The target is bacterial methylglyoxal synthase.

Target sequence: MKIALIAHDKKKDLIIEFSKLHEAYLKTHQLYATGTTGKKIMEHTNLSVNLKKSGPLGGDQEIGSMIANGKIDMVIFFRDPLTAQPHEPDVSALLRLCDVYNIPLATNPKAAELFLGELKSK

Starting binder sequence: MSPAEAALEIARDLLKDGKDSFAYGVLKGLAERTDGEAIEPIKSVLRIIAENFPDYREPAEELLRELQ

Predicted starting complex, target first:
């Protein structure tokens, strides 16, 4: 499967910890991440993450493009529910696009674990 | 409504909110998987970007040229 890994700034440690915990399973999939998130995941794990270099105009355009192009099967997006900054990816826009293409979106570790568990049992 | 038509509507809404980066990304992704006459609505929104969103004028114009 093709899995996108996204985190707001204050949730980057959480997605790194999640990736470490589920490393063996994530290794069996194609992983995509933007900028610093993907780099940090690879620094703390043995995962191979396809980095979409942030264009000069933002990393969220790359995720939106991949979803609209059918290149993503699942999104794990750990968002900051309280203090997200204007430069950070917009979860509302991403959610709408995921709903259009019937793509699972998990915004917290428990949801992401449930989605990974269902995929393992299939 | 098809998923492509719904995604175009999302892109138009994003432009109304000033979110040109994400809107351009959606259009680029749609264009890569769309052929024939179905590309024309995508090109129409790309022209709106080129005319009204300076930060994405050059990327939108380049993509329009590639879609000829």
């Amino acid at each position: 499967m093709k899995i996108a890994l996204i985190a707001h700034d204050k949730k980057k440690d959480l997605i790194i910890e999640f990736s470490k915990l589920h490393e063996a399973y994530l290794k069996t999939h194609q992983l995509y991440a933007t900028g610093t998130t993907g780099k940090k995941i690879m620094e703390h794990t043995n995962l191979s993450v396809n980095l979409k270099k942030s264009g000069p105009l933002g990393g969220d355009q790359e995720i939106g493009s991949m979803i609209a192009n059918g290149k993503i099967d699942m999104v794990i997006f750990f968002r900051d529910p309280l203090t997200a900054q204007p430069h950070e990816p917009d979860v509302s826009a991403l959610l709408r696009l995921c709903d259009v293409y019937n793509i699972p979106l998990a915004t917290n570790p428990k949801a992401a674990e449930l989605f990974l568990g269902e995929l393992k049992s299939k | 409504m098809s998923p492509a038509e719904a995604a175009l509507e999302i892109a138009r809404d994003l432009l109304k909110d000033g979110k040109d980066s994400f809107a351009y990304g959606v259009l680029k992704g749609l264009a890569e998987r769309t052929d024939g006459e179905a590309i024309e609505p995508i090109k129409s929104v790309l022209r709106i970007i080129a005319e009204n969103f300076p930060d994405y004028r050059e990327p939108a114009e380049e993509l329009l040229r590639e879609l000829q």

All structures and binding outcomes described here come from computed models of the binder with its target, and none is a measurement.

## Design 1: F22K + R33K

Both replacements fall in the binder's second helix. F22 lies among target D60, G64, A93, L94 and L97, while R33 hydrogen-bonds to the backbone of target A68 and rests against N69. The pair is expected to reduce affinity relative to the starting binder, which remains the baseline. No reliable bound arrangement emerges. A charge in the largely nonpolar site of F22 is a plausible cause, although R33K may contribute.

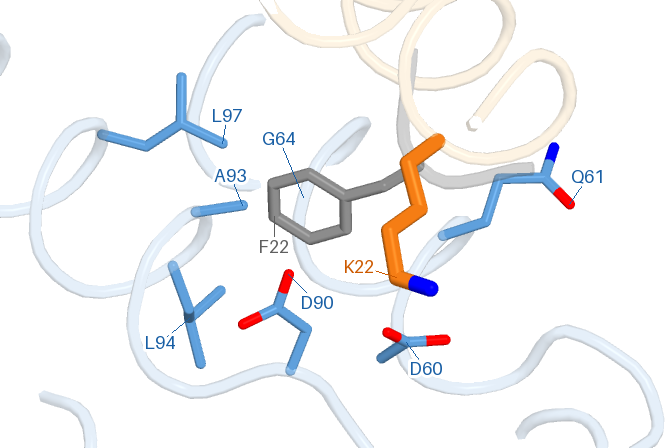
F22K near target D60, A93, L94 and L97, with the old side chain gray, the new one orange and target residues blue. Each close-up shows one of several predicted models, with close polar atoms joined by dashes; the text follows the consensus of the predictions, so the two can differ.

## Design 2: A4E + L14M

In the binder's first helix, A4 grazes target Y101 and L14 grazes target A93. Replacing them is predicted to be neutral, and neither change is kept. M14 makes fuller contact with A93 and E4 stays marginal, suggesting that both positions lie at the tolerant rim of the interface.

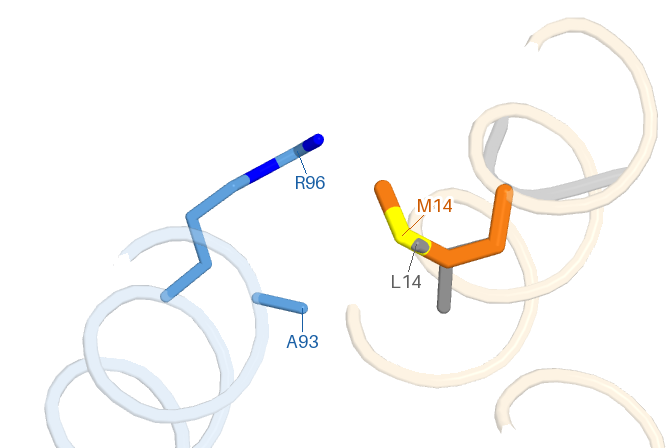
L14M beside target A93 and R96.

## Design 3: K19L + Y24R

Binder K19, in the loop between the first two helices, forms a salt bridge with target D90, and Y24 only brushes target Q61. This design is computed to be strongly unfavorable and is discarded. The model cannot place it with confidence. Leucine cannot pair with a carboxylate, which may explain the loss, but the effect of Y24R cannot be separated.

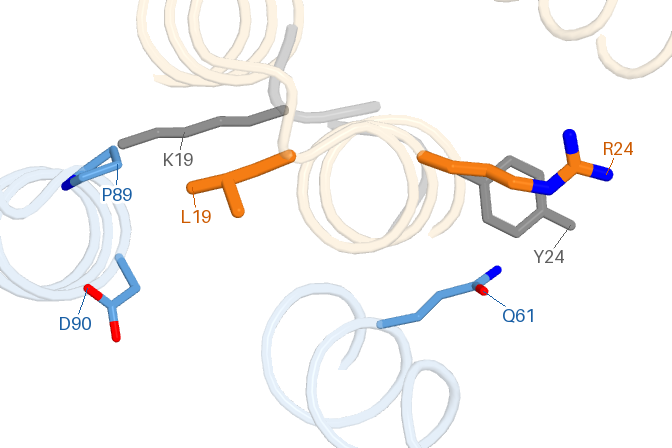
K19L + Y24R with target Q61, P89 and D90.

## Design 4: D17E + K28R

Binder D17, in the first helix, has no consistent partner, and K28, in the second, makes slight contact with target S65. The replacements are expected to enhance affinity, and both enter the baseline. R28 hydrogen-bonds to target S54 and forms a salt bridge with E62, while E17 just reaches target R96. Binder V26 also gains contact with target L97. Each replacement preserves charge and adds reach, which probably helps in finding an oppositely charged partner.

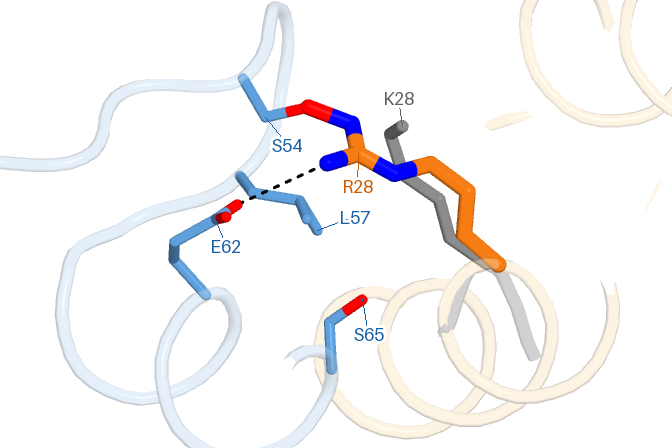
K28R with target S54, L57, E62 and S65.

## Design 5: D13E + L14E

Binder D13 forms a salt bridge with target R96, and its neighbor L14 lightly touches target A93. The computed effect is neutral, so the baseline stands. E13 preserves the bridge, and E14 adds its own to R96 while lying against A93. However, E14 also approaches the negative charge of target D90, and binder V26 loses target L97, so gains and losses may cancel.

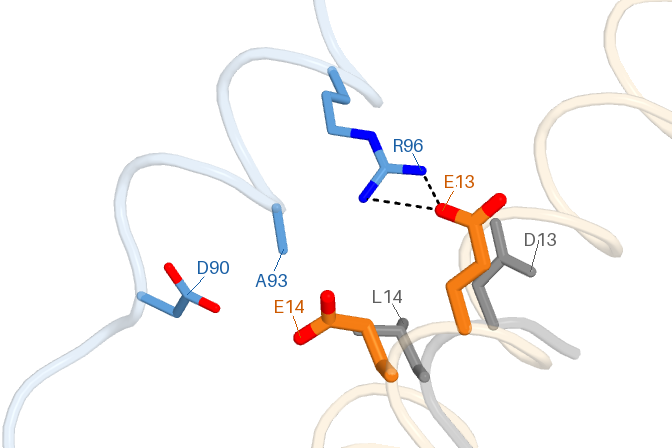
D13E + L14E with target D90, A93 and R96.

## Design 6: A7D + I10T

Along the binder's first helix, A7 sits against target Y101 and I10 against target R96 and L97. The pair is predicted to be severely deleterious and is dropped. No credible complex is obtained. Both replacements make a nonpolar face more polar, and they probably incur a cost in shedding water that the target surface cannot repay.

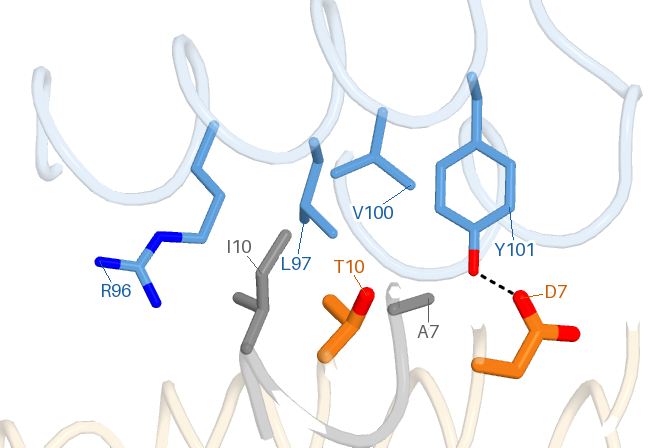
A7D + I10T facing target R96, L97, V100 and Y101.

## Design 7: A6V + R33H

Binder A6 contacts target V100, and R33 makes hydrogen bonds involving target A68 and N69. By the score, this design is inferior, and the baseline is retained. V6 still meets V100, and H33 bonds to N69 but no longer to A68. Binder I10 also loses contact with target L97, so the bulkier valine or the histidine ring may disturb the seating of the helices.

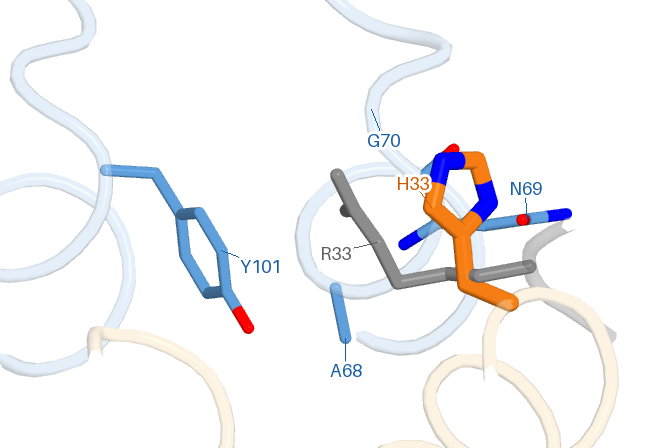
R33H beside target A68, N69 and G70.

## Design 8: R28F + Y56M

Binder R28 engages target S54 and E62, while Y56, in a binder loop, lies against target P56 and hydrogen-bonds to its backbone. Predicted affinity is essentially unchanged, and the design is not adopted. F28 only skims target S65, and M56 only skims P56. The contacts do not explain why losing these polar interactions costs so little.

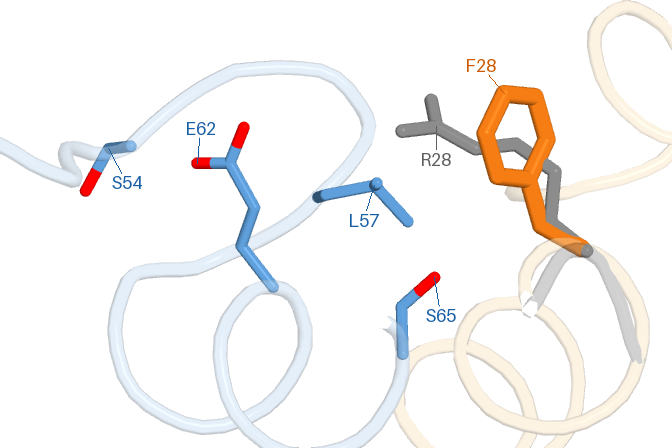
R28F with target S54, L57, E62 and S65.

## Design 9: F22A + R28L

Binder F22 spans target D60, Q61, G64, A93, L94 and L97, and R28 bonds to target S54 and E62. These replacements are computed to be unfavorable and are not kept. A22 retains just a slight contact with Q61, and L28 with target S65. Since design 8 tolerates the loss of R28, the space vacated by the phenyl ring is the likelier cause.

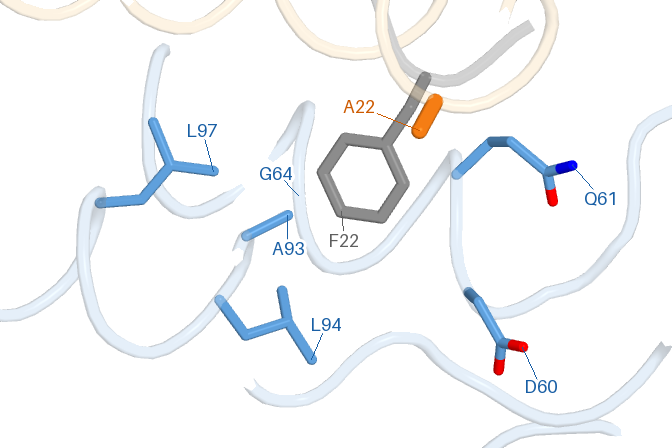
F22A among target D60, Q61, G64, A93, L94 and L97.

## Design 10: E17L + V26A

Binder E17 is at the edge of target R96, and V26, in the second helix, contacts target L97. A large reduction in affinity is expected, leaving the baseline as it is. The bound position becomes uncertain. Shortening V26 may leave a gap beside L97, and E17L removes a complementary charge near R96; either could be responsible.

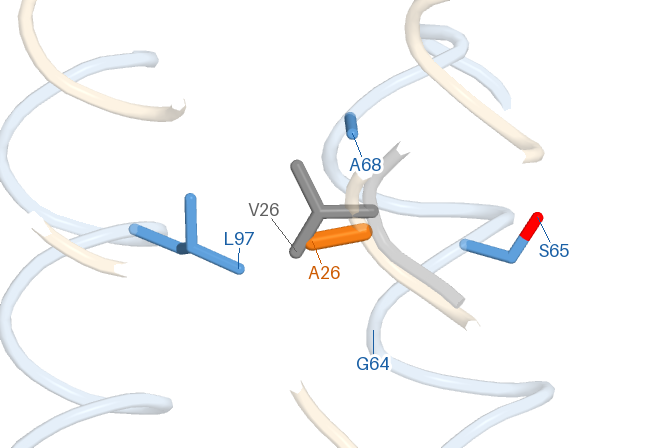
V26A with target G64, S65, A68 and L97.

## Design 11: G25A + Y56M

Binder G25 hydrogen-bonds through its backbone to target S65, and Y56 contacts target P56 and bonds to its backbone. The combination is predicted to be beneficial and becomes the baseline. A25 keeps the S65 bond and adds contact with target L57 and Q61, while M56 rests on P56 without a hydrogen bond. Alanine plausibly fills a small space and stabilizes the helix, though methionine may share the credit.

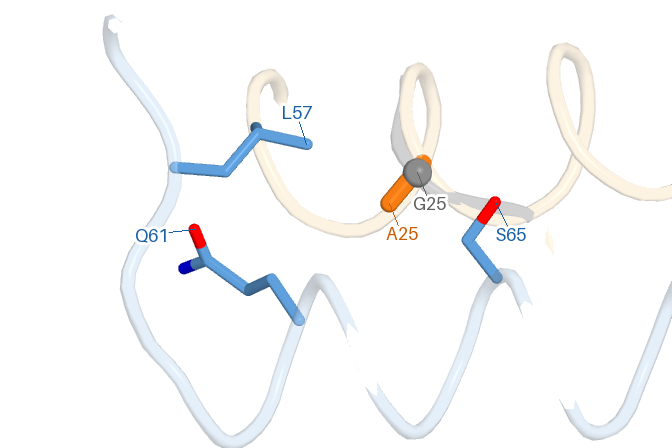
G25A against target L57, Q61 and S65.

## Design 12: S21K + R33N

At opposite ends of the binder's second helix, S21 hydrogen-bonds to target Q61, and R33 bonds to the backbone of target A68 and touches N69. The design is superior by the score, and both replacements are carried forward. K21 extends along target L57 to bond with the backbone of P56, and N33 bonds to both the backbone and side chain of N69. A long side chain at one end and a compact amide at the other appear to match the distances to these partners.

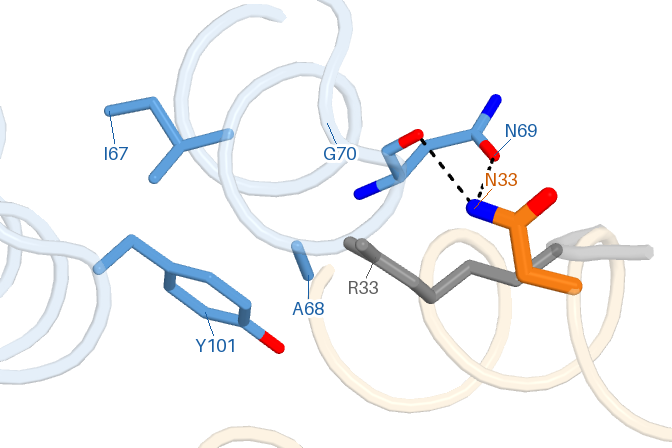
R33N near target A68, N69 and G70.

## Design 13: A25S + P59D

Binder A25 contacts target Q61 and bonds through its backbone to S65, while P59, in the fourth helix, grazes target P56. Affinity is expected to fall, so the baseline holds. S25 keeps the same partners, and D59 has no lasting contact. These small differences offer little explanation, although a hydroxyl at position 25 may be costly to bury.

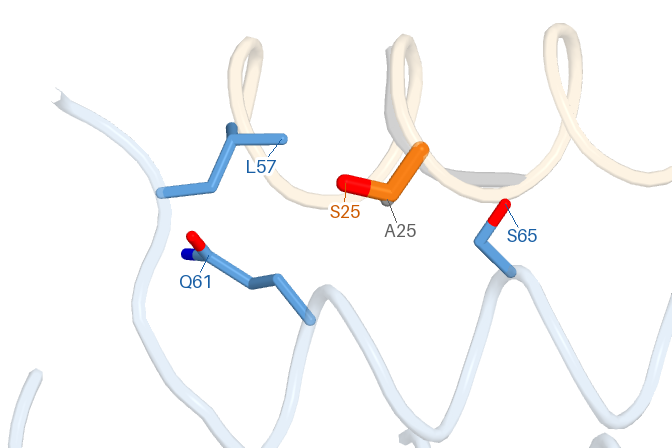
A25S with target L57, Q61 and S65.

## Design 14: A25G + R28Y

Binder A25 lies against target Q61, and R28 forms a salt bridge with target E62. The computed outcome is highly unfavorable, and neither replacement is retained. G25 keeps the backbone bond to target S65 but loses Q61, while Y28 gives up E62 and lies against target L57. Removing the methyl group and the salt bridge together may loosen this stretch of helix, though the contacts do not account for so large an effect.

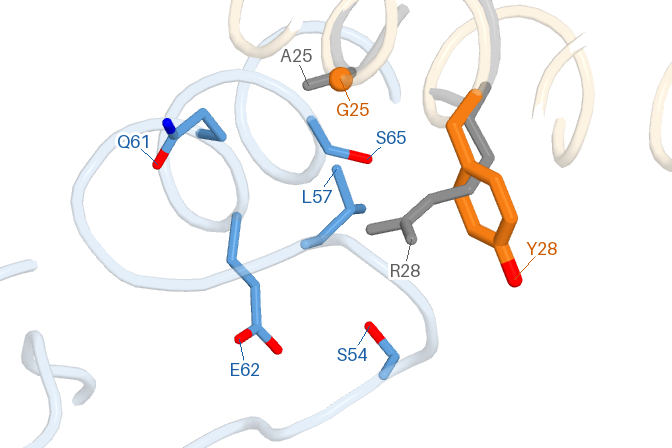
A25G + R28Y with target L57, Q61, E62 and S65.

## Design 15: L14D + E17F

Binder L14 is marginally in contact with target A93, and in the present baseline E17 forms a salt bridge with target R96. The pair is predicted to be deleterious and is set aside. F17 finds no stable partner, and D14 scarcely reaches R96. The short aspartate apparently fails to make up for the lost bridge.

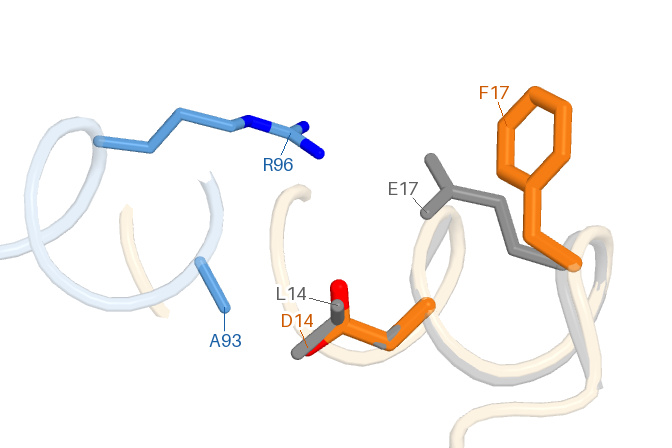
L14D + E17F beside target A93 and R96.

## Design 16: I10E + R28I

Binder I10 nestles against target R96, L97 and V100, and R28 pairs with target E62. This design is far inferior by the score and is not carried forward. E10 forms a salt bridge with R96 but loses L97, and binder D13 loses its own bridge to R96. I28 merely brushes target S65. As in design 6, a polar residue at position 10 accompanies a large predicted loss, suggesting that nonpolar contact matters more here than an ion pair.

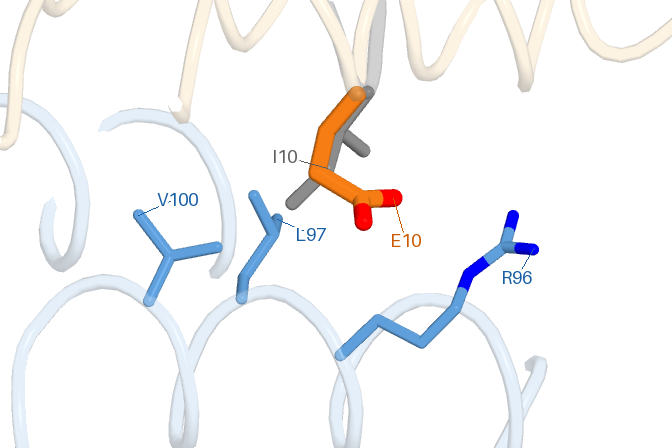
I10E facing target R96, L97 and V100.

## Design 17: A25G + V26I

Binder A25 touches target Q61, and the adjacent V26 touches target L97. The predicted result is neutral, and the baseline is unchanged. G25 again loses Q61, while I26 maintains contact with L97. Either the larger isoleucine compensates for the missing methyl group, or glycine costs little and the loss in design 14 owes more to R28Y.

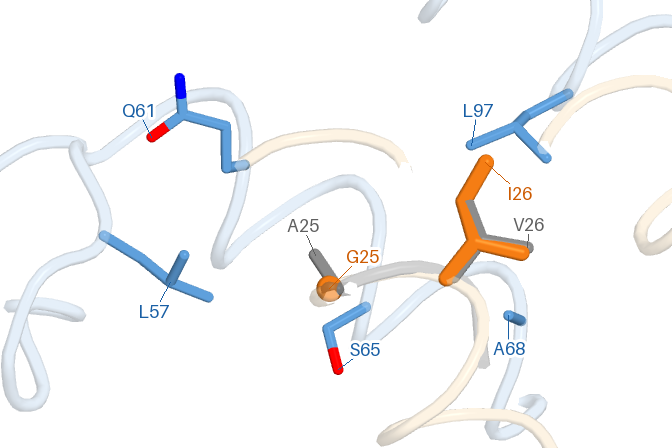
A25G + V26I with target Q61, S65 and L97.

## Design 18: F22M + R28A

Binder F22 now contacts target D60, Q61, G64, D90, A93 and L94, and R28 bridges to target E62. No appreciable change in affinity is expected, so the baseline stays. M22 retains D60, Q61, A93 and L94, whereas A28 makes only slight contact with target S65. Methionine, being large, flexible and nonpolar, appears able to stand in for the ring.

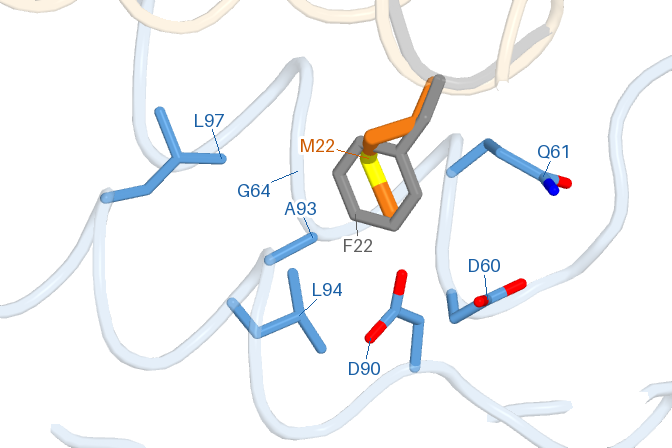
F22M among target D60, Q61, A93 and L94.

## Design 19: A4P + F22M

Binder A4, near the start of the first helix, grazes target Y101, and F22 occupies the site between target Q61 and L94. The pair is computed to be favorable and becomes the baseline. P4 remains peripheral, and M22 has the same partners as in design 18. Binder K21 gains contact with target Q61, and A25 with S65, but design 18 shows these gains too. The difference may therefore come from keeping R28, or from proline ordering the first turn of the helix.

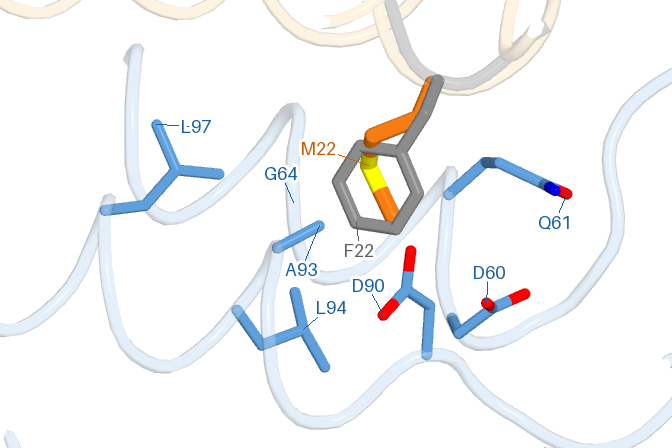
F22M with target D60, Q61, G64, A93 and L94.

## What the target asks of a binder

Design 19 is the best overall, with a confidently modeled interface and a predicted affinity far above that of the starting binder. It carries A4P + D17E + S21K + F22M + G25A + K28R + R33N + Y56M.

Final binder sequence: MSPPEAALEIARDLLKEGKDKMAYAVLRGLAENTDGEAIEPIKSVLRIIAENFPDMREPAEELLRELQ

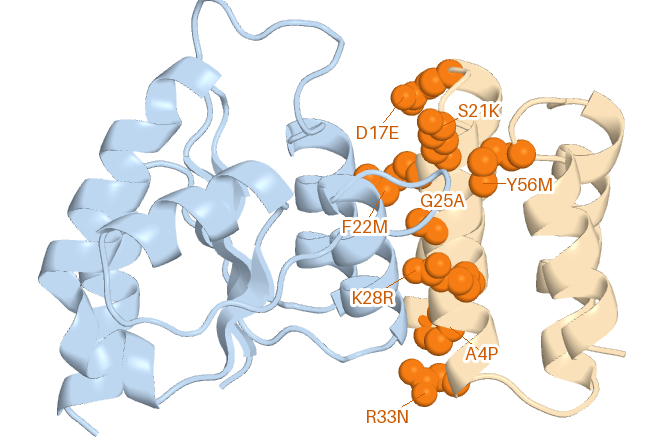
The whole final complex, with the target pale blue, the binder pale orange and side chains that differ from the start as orange spheres.

The predictions favor a nonpolar center supplied by the binder's first two helices. P3, A6, A7 and I10 cover target L97, V100 and Y101, with valine or isoleucine at position 26 also meeting L97. Position 22 suits a large nonpolar side chain, methionine or phenylalanine, against target A93 and L94. Position 25 suits a small one, preferably alanine, where the binder backbone approaches target S65.

Around this center, the models favor complementary polar groups: acids at binder positions 13 and 17 for target R96, K19 for target D90, K21 for the backbone of target P56, and E32 and N33 for target N69. Arginine at position 28 pairs with target E62, although some designs do without it at no net predicted cost. Positions 4 and 14 appear more tolerant.

Because every design changes a pair of residues, individual contributions remain inferences. With that caution, the predictions argue against polar or charged residues at binder positions 7 and 10, a charge at 22, shrinking 22 or 26 to alanine, and trading the charges at 17 and 19 for nonpolar side chains.